The surface this nanobody covered was formed by several helices and their neighboring loops, with hydrophobic side chains lying among charged ones. It belonged to a heme NO-binding domain-containing protein from Campylobacterales, and the sequence used may be just one domain of it. All the structures and binding effects described here were computed, and none was measured in a lab.

Target: MRGVIFTELFELIEDKFGFEMLDDIIVAAALPNDGAYAATGSYPFPELLSIVQQLHLHTQLPIETLLEVFGEYLFSRLLAHHPQFGDTDQLLDFLENVETYIHIEVKKLYPDAELPQFKIVSKDAQRFTFYYVCSKQLHHLAKGLITGASKHFHEPVEIAMTPQEDKSVLFVVTLA

Starting nanobody: EVQLVESGGGLVQAGGSLRLSCVASGIITDPGFQAWYRQPPGNERDWVATILEDYTDYADSVKGRFTVSRDNAKNTLYLQMNSLEPEDTATYYCWDAKRRIWGQGTLVTVSS

This is the structural model for those sequences.
């Protein structure tokens, strides 16, 4: 996982929870490098989980909540590194192409992890329906990323997530 | 120095409603995470609801009954509590994460 993801998470924590919270979490997570991440470096995914888990323990906020908030924040930061987002001017067209973008960003986050599967069911002018397969509860991060995209395109949405028996999550994204 | 002051607590019958307010003594121009917690008698302080900009979330025990909101012009955080139950009896606290401050608390007592 690239160090820039850790520095973005630290910036989020400082900006939304404050510097003292960030300092407490770095200490409590007992990170091997004491939280010294270089943006161009590569670091284990479990260290990211340790940071999120400590934030959960300090605030009692659900991990799902924290992942959704981080996903929304991360989308705005990733736009600066992906000018190809400018080639799509509508949210649902962007989301239809998102499998390529998700695979790129997931490889940056989890260079050694299994990639999530993204199976399109249907799309029309108002609604996009797909299955999301992820074993690590990352569907809340995906919801956050879609919310960030919605704000970028100025197209408000309702996002419904329905867990399936096969561990996939059905997403229904409806324009408001 | 910013201080938080809760109000709106009191005694209410089960099924009733209350609206709690949390007023900041100074101007907050960049609010971060703000939240409501509650401490039932003889128990630890538990998270109830949070707000960050337009994002809100609730503990399962209050979802559908409680609504958190914020009026930035008044520097005020609200908790609308509907369909109150005796199990909601607690001292309610507001919290500002970025400034690391708690209010003094306001007592809510729900009688059967």
């Amino acid at each position: 996982m690239r160090g820039v993801i850790f520095t973005e998470l630290f910036e989020l924590i400082e900006d939304k929870f404050g510097f003292e919270m960030l300092d407490d979490i770095i200490v409590a997570a007992a990170l091997p490098n004491d939280g010294a991440y270089a943006a161009t470096g590569s670091y284990p995914f479990p260290e990211l989980l340790s940071i999120v888990q400590q934030l959960h323990l300090h605030t009692q906020l659900p991990i799902e909540t924290l992942l959704e908030v981080f996903g929304e924040y991360l989308f705005s930061r990733l736009l600066a590194h992906h000018p190809q987002f400018g080639d799509t001017d509508q949210l649902l067209d962007f989301l239809e192409n998102v499998e390529t973008y998700i695979h790129i960003e997931v490889k940056k986050l989890y260079p050694d992890a299994e990639l999530p599967q993204f199976k399109i069911v249907s799309k029309d002018a108002q609604r996009f329906t797909f299955y999301y397969v992820c074993s690590k509860q990352l569907h809340h991060l995906a919801k956050g990323l879609i919310t960030g995209a919605s704000k970028h395109f100025h197209e408000p949405v309702e996002i419904a997530m329905t867990p399936q028996e096969d561990k996939s999550v059905l997403f229904v994204v409806t324009l408001a | 120095e910013v201080q938080l002051v809760e109000s709106g607590g009191g005694l209410v019958q089960a099924g009733g409603s209350l609206r709690l307010s949390c007023v900041a003594s100074g101007i907050i121009t960049d609010p971060g995470f703000q939240a409501w917690y509650r401490q039932p008698p003889g128990n630890e302080r538990d998270w109830v609801a949070t707000i960050l900009e337009d994002y809100t979330d609730y503990a399962d025990s209050v979802k559908g009954r409680f609504t958190v909101s914020r009026d930035n012009a008044k520097n005020t955080l609200y908790l609308q509590m509907n369909s109150l139950e005796p199990e909601d009896t607690a001292t309610y606290y507001c919290w500002d994460a970025k400034r690391r401050i708690w209010g003094q608390g306001t007592l809510v007592t729900v009688s059967s």

Numbering runs sequentially along each chain and follows no antibody scheme. Each step edited the parent, meaning the best design so far, and was compared with it.

Step 1 combined F33→M in CDR1 with Y55→L and D57→V in CDR2, and was predicted to bind more weakly. In the parent, F33 lay against target K16, F17, L61 and V69. Y55 covered target T65 and V69 and hydrogen-bonded to E68, while D57 hydrogen-bonded to T65. The new CDR2 side chains could not form such bonds, which may have mattered, but the variant had no reliable pose to inspect.

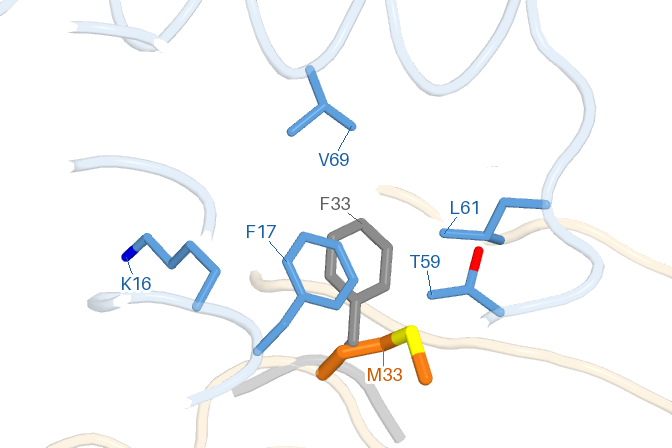
F33→M near target K16, F17, T59, L61 and V69, with the old side chain gray, the new one orange and target residues blue. Throughout, dashed lines are the polar contacts of just the one model drawn; the discussion ignores those that don't recur across predictions.

In step 2, T50→L and L52→R in CDR2, plus R100→I in CDR3, were disfavored by the calculation. T50 had touched target L61, L52 had rested against K16, and R100 had formed salt bridges with E20 and D24. Isoleucine could not pair with those acids, and the new arginine risked repelling target K16. Both are plausible costs, though the variant's placement was uncertain.

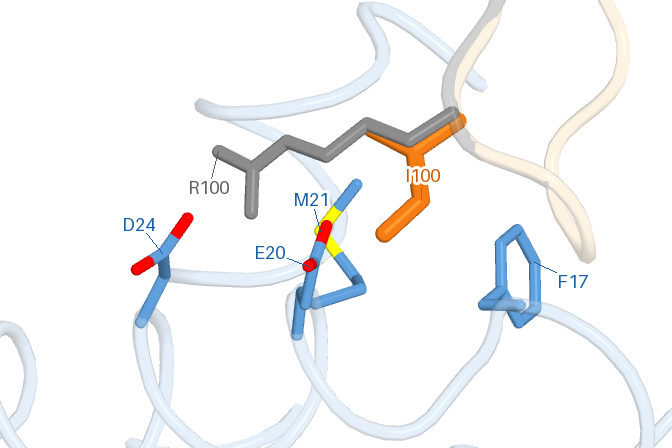
R100→I overlaid on the parent's pose, with target F17, E20, M21 and D24.

Step 3 made L52→N alone and was predicted to weaken binding. No dependable pose emerged. Asparagine is close to leucine in size but polar, so I infer that this position benefited from a nonpolar surface against the hydrocarbon stem of target K16.

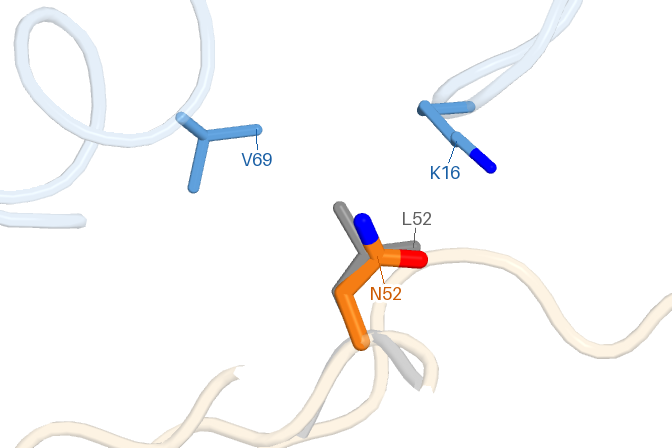
L52→N beside target K16 and V69.

Step 4 put G32→R in CDR1 together with L52→E and D54→W in CDR2, and the variant was predicted to bind worse. G32 had only grazed target K16. D54 had paired with target K151, although it also sat near the like-charged E72. The edits removed that salt bridge, added bulk and made position 52 polar again. With the pose unresolved, their effects could not be separated.

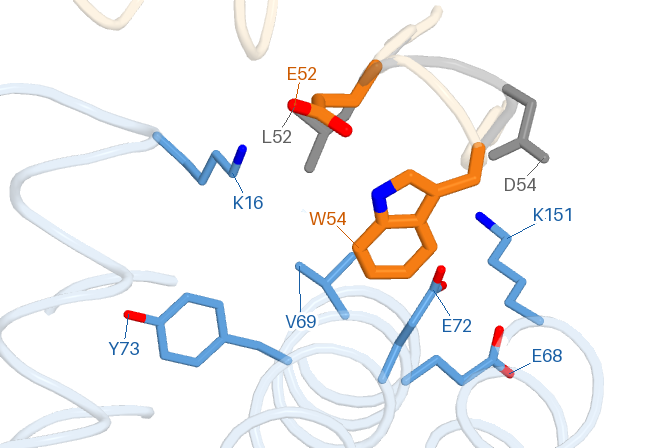
D54→W and L52→E overlaid on the parent's pose, with target K16, E68, V69, E72, Y73 and K151.

The calculation disfavored step 5, which carried F33→L, L52→G and D57→F. Glycine left no side chain to meet target K16, and phenylalanine could not keep the hydrogen bond to target T65. Leucine at 33 stayed hydrophobic but gave up the ring. The model could not place this variant with confidence, so these are only candidate causes.

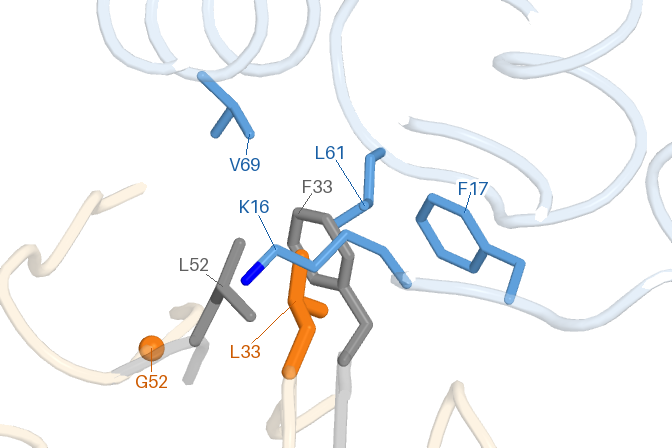
F33→L and L52→G near target K16, F17, L61 and V69.

Step 6 tried L52→V and Y55→F with K98→Q in CDR3, and was predicted to bind more weakly. These fairly mild edits shortened the side chain facing target K16 and deleted the hydroxyl that had reached E68. They also neutralized K98, which had lain along target D15 and F17 and hydrogen-bonded to the D15 backbone. Again there was no trustworthy pose.

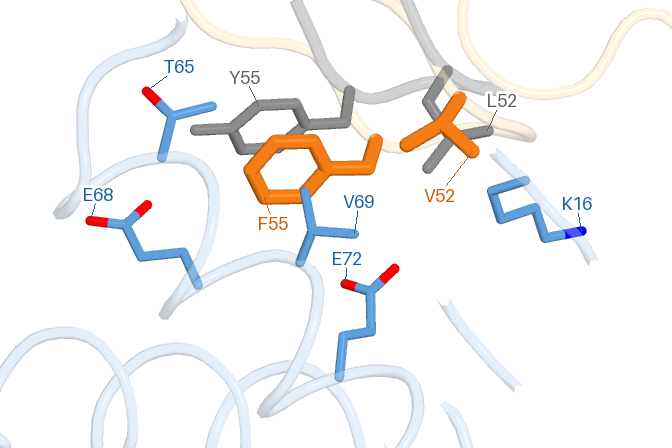
Y55→F and L52→V with target K16, T65, E68, V69 and E72.

For step 7, I28→D and F33→V in CDR1 came with A97→I in CDR3, and the set was predicted to bind worse. I28 had made no lasting contact, whereas F33 and A97 both touched target F17. One neighbor of that ring therefore shrank while another grew. The binding mode was uncertain, and no single edit could be blamed.

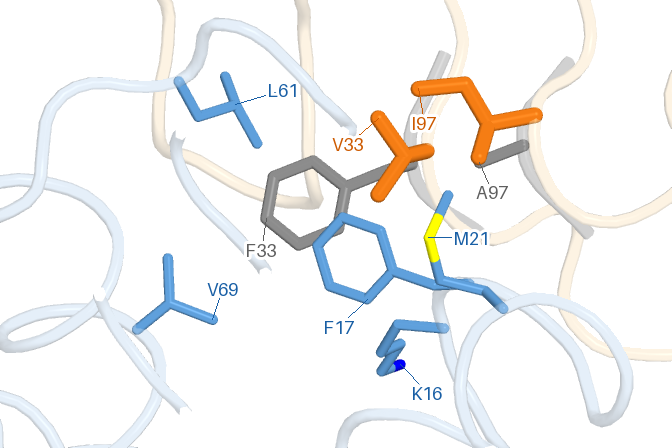
F33→V and A97→I around target K16, F17, M21, L61 and V69.

Step 8 joined D30→S and F33→V in CDR1 with D54→K, a combination predicted to weaken binding. Serine removed a negative charge close to target D15. Lysine at 54 might have suited target E72, but it replaced the partner of K151 with a like charge. No firm pose showed how that trade played out.

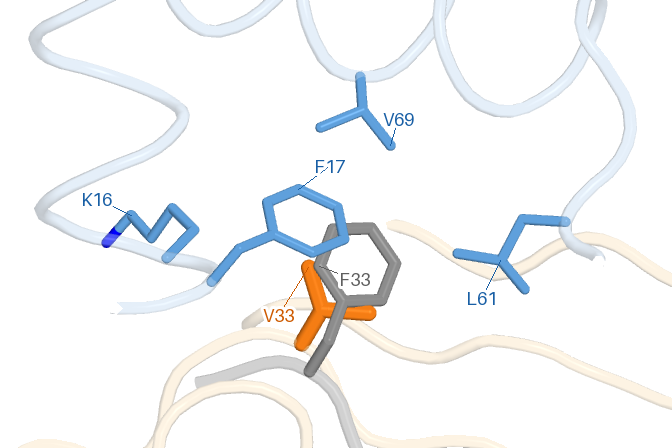
F33→V near target K16, F17, L61 and V69.

Step 9, the lone CDR2 edit E53→D, left predicted binding about the same. Both acids formed a salt bridge with target K16, which suggests that the flexible lysine could accommodate either length. The starting design remained the parent.

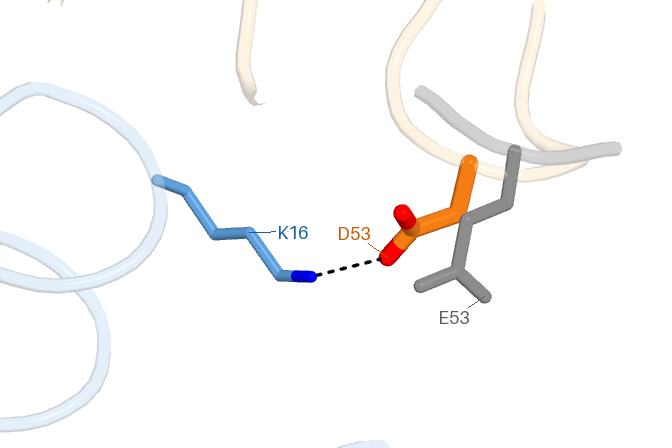
E53→D next to target K16.

Step 10 made T50→V, L52→F and D54→E, all in CDR2, and was disfavored by the calculation. Valine removed a hydroxyl near target L61, phenylalanine added bulk beside K16, and glutamate lengthened the acid lying between K151 and E72. The pose was unreliable, but this was another disfavored variant lacking L52, so shape may have mattered there as well as hydrophobicity.

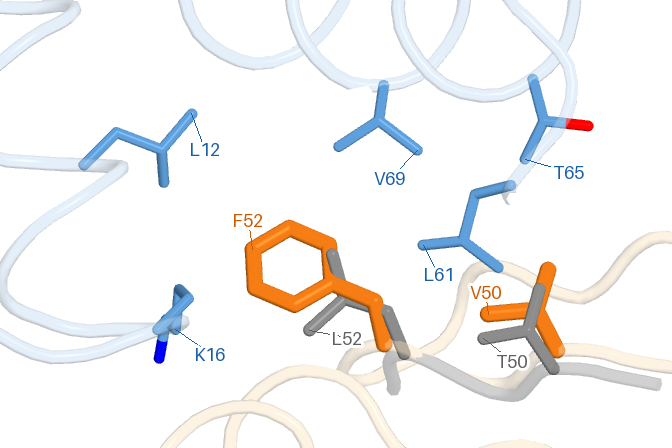
L52→F and T50→V with target L12, K16, L61, T65 and V69.

In step 11, F33→L, T50→V and D57→F were predicted to bind more weakly. L52 was intact this time, so the loss arose elsewhere. As in steps 1 and 5, a nonpolar residue replaced the binder's hydrogen bond to target T65. That pattern was only suggestive, since position 33 changed each time too and the complex was not confidently modelled.

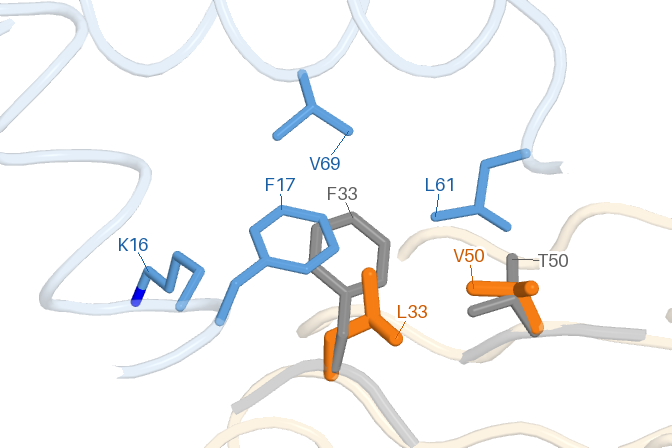
F33→L and T50→V overlaid on the parent's pose, with target K16, F17, L61 and V69.

Step 12 brought together E53→D, Y55→R and A97→E, and was predicted to bind far more tightly. D53 kept the salt bridge to target K16. Where Y55 had hydrogen-bonded to target E68, R55 lay along E68 and V69 and formed a salt bridge with E72. E97 retained the contact with target F17 and also reached M21, presumably using its methylene groups.

Nearby, binder L52 gained contact with target F17, and K98 with G18. Binder F33 lost its side-chain contacts with K16 and V69, and framework Y37 lost its hydrogen bond to the target T59 backbone. An arginine on an acidic helix is an appealing explanation for the gain, and E53→D had done little alone, but neither R55 nor E97 was tested by itself. All three edits went into the new parent.

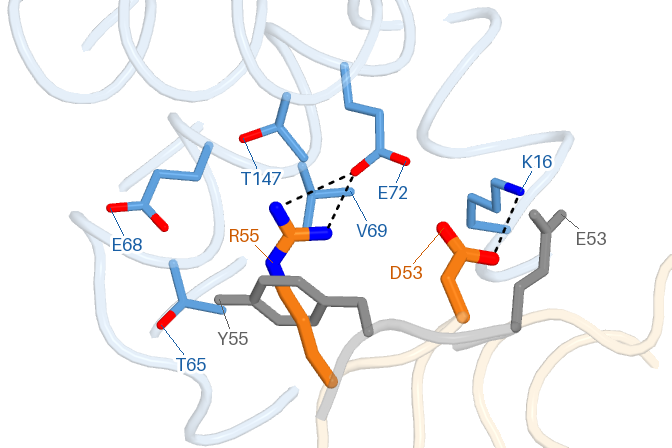
Y55→R and E53→D with target K16, T65, E68, V69, E72 and T147.

Step 13 added I28→D and P31→L in CDR1 along with D57→N, and was favored by the calculation. Positions 28 and 31 made no persistent target contact before or after. D57 no longer held the target steadily in this parent, whereas N57 hydrogen-bonded to the backbone of target Q60. An amide can donate a hydrogen bond where a carboxylate cannot, which may explain the new contact.

Binder L52 also reached target L61, R55 touched T65, and D30 no longer sat close to the like-charged D15. The CDR1 edits may have acted through loop shape, so the credit stayed shared. All three were carried forward.

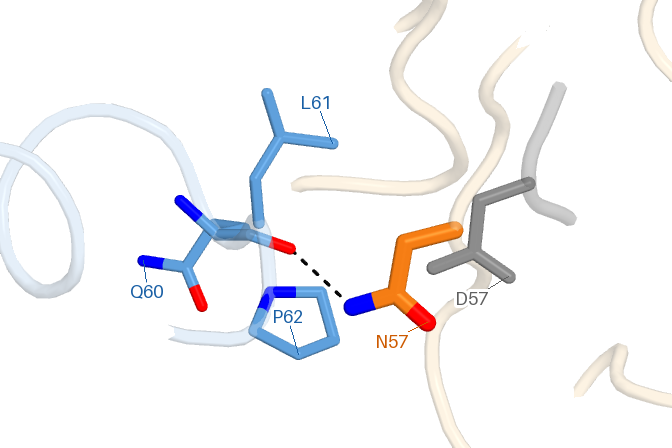
D57→N beside target Q60, L61 and P62.

With D30→G in step 14, predicted binding was essentially unchanged. D30 had by then formed a salt bridge with target K16, and glycine made no stable contact. That bridge was apparently dispensable, perhaps because binder D53 already paired with the same lysine. The parent kept D30.

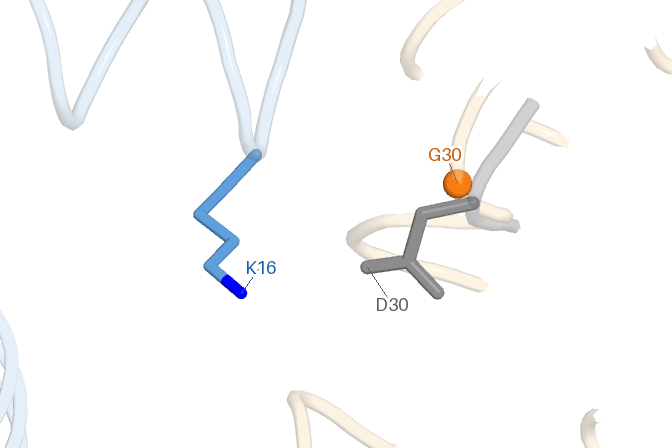
D30→G near target K16.

Step 15 changed only R100→W and was predicted to bind far worse. The arginine had lain against target E20 and paired with both E20 and D24. Tryptophan offered bulk without charge, and the model no longer settled on a pose. Together with the isoleucine variant of step 2, this suggests that the acidic patch needed a positive partner.

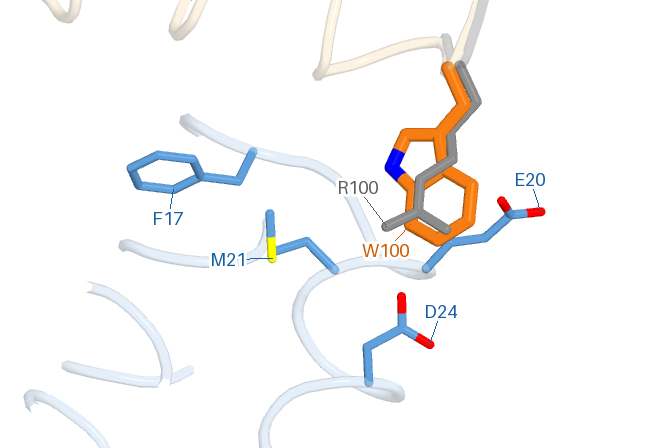
R100→W overlaid on the parent's pose, with target F17, E20, M21 and D24.

In step 16, F33→V on its own was predicted to bind more tightly. Valine kept the backbone-to-backbone hydrogen bond with target K16 and the contacts with F17 and T59, giving up only L61. Binder D30 now also leaned against K16, and T50 touched target T59 and hydrogen-bonded to its backbone. The smaller side chain may have let these neighbors settle closer. The same edit had appeared in the disfavored steps 7 and 8, so either its companions there were responsible or its benefit depended on the remodelled interface. This time it was kept.

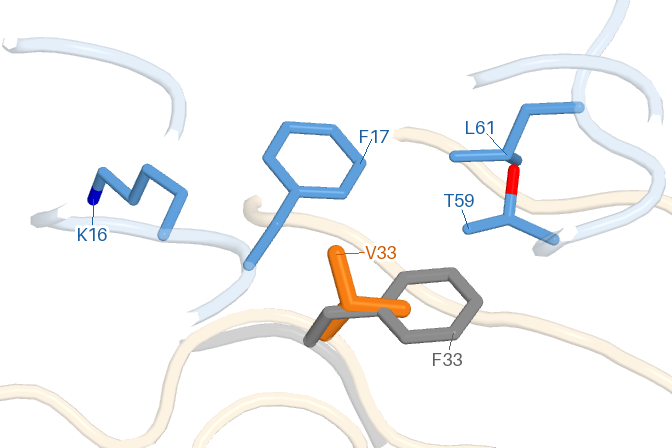
F33→V with target K16, F17, T59 and L61.

That variant was the best overall, carrying I28→D, P31→L, F33→V, E53→D, Y55→R, D57→N and A97→E. It was predicted to bind far better than the start, with a confidently modelled interface.

Final nanobody: EVQLVESGGGLVQAGGSLRLSCVASGIDTDLGVQAWYRQPPGNERDWVATILDDRTNYADSVKGRFTVSRDNAKNTLYLQMNSLEPEDTATYYCWDEKRRIWGQGTLVTVSS

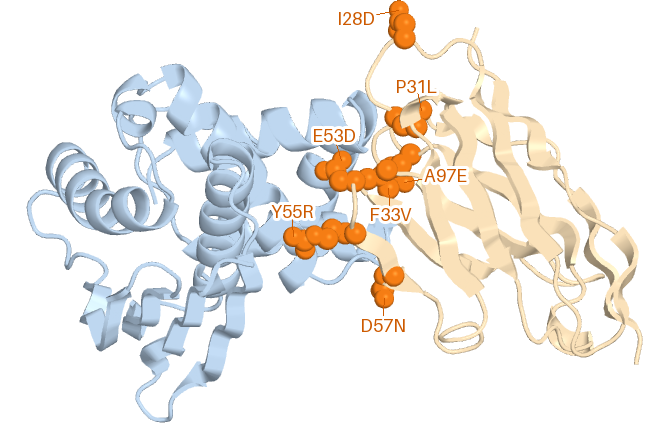
The whole final complex, with the target pale blue, the binder pale orange and side chains that differ from the start as orange spheres.

On this target, the predictions favored a hydrophobic center flanked by matched charges. In the center, binder L52 met target K16, F17, L61 and V69, and a compact valine at 33 sat against F17 and T59. On the flanks, R100 paired with target E20 and D24, R55 with E68 and E72, and either acid at 53 with K16. The best design also hydrogen-bonded to the target backbone through T50, N57 and K98 and set E97 against F17 and M21, though these were never tested singly.

The clearest things to avoid, by these calculations, were a polar replacement for L52 and an uncharged one for R100. Nonpolar residues at 57 appeared only in disfavored combinations, which is weaker evidence, while the acid at 30 seemed optional.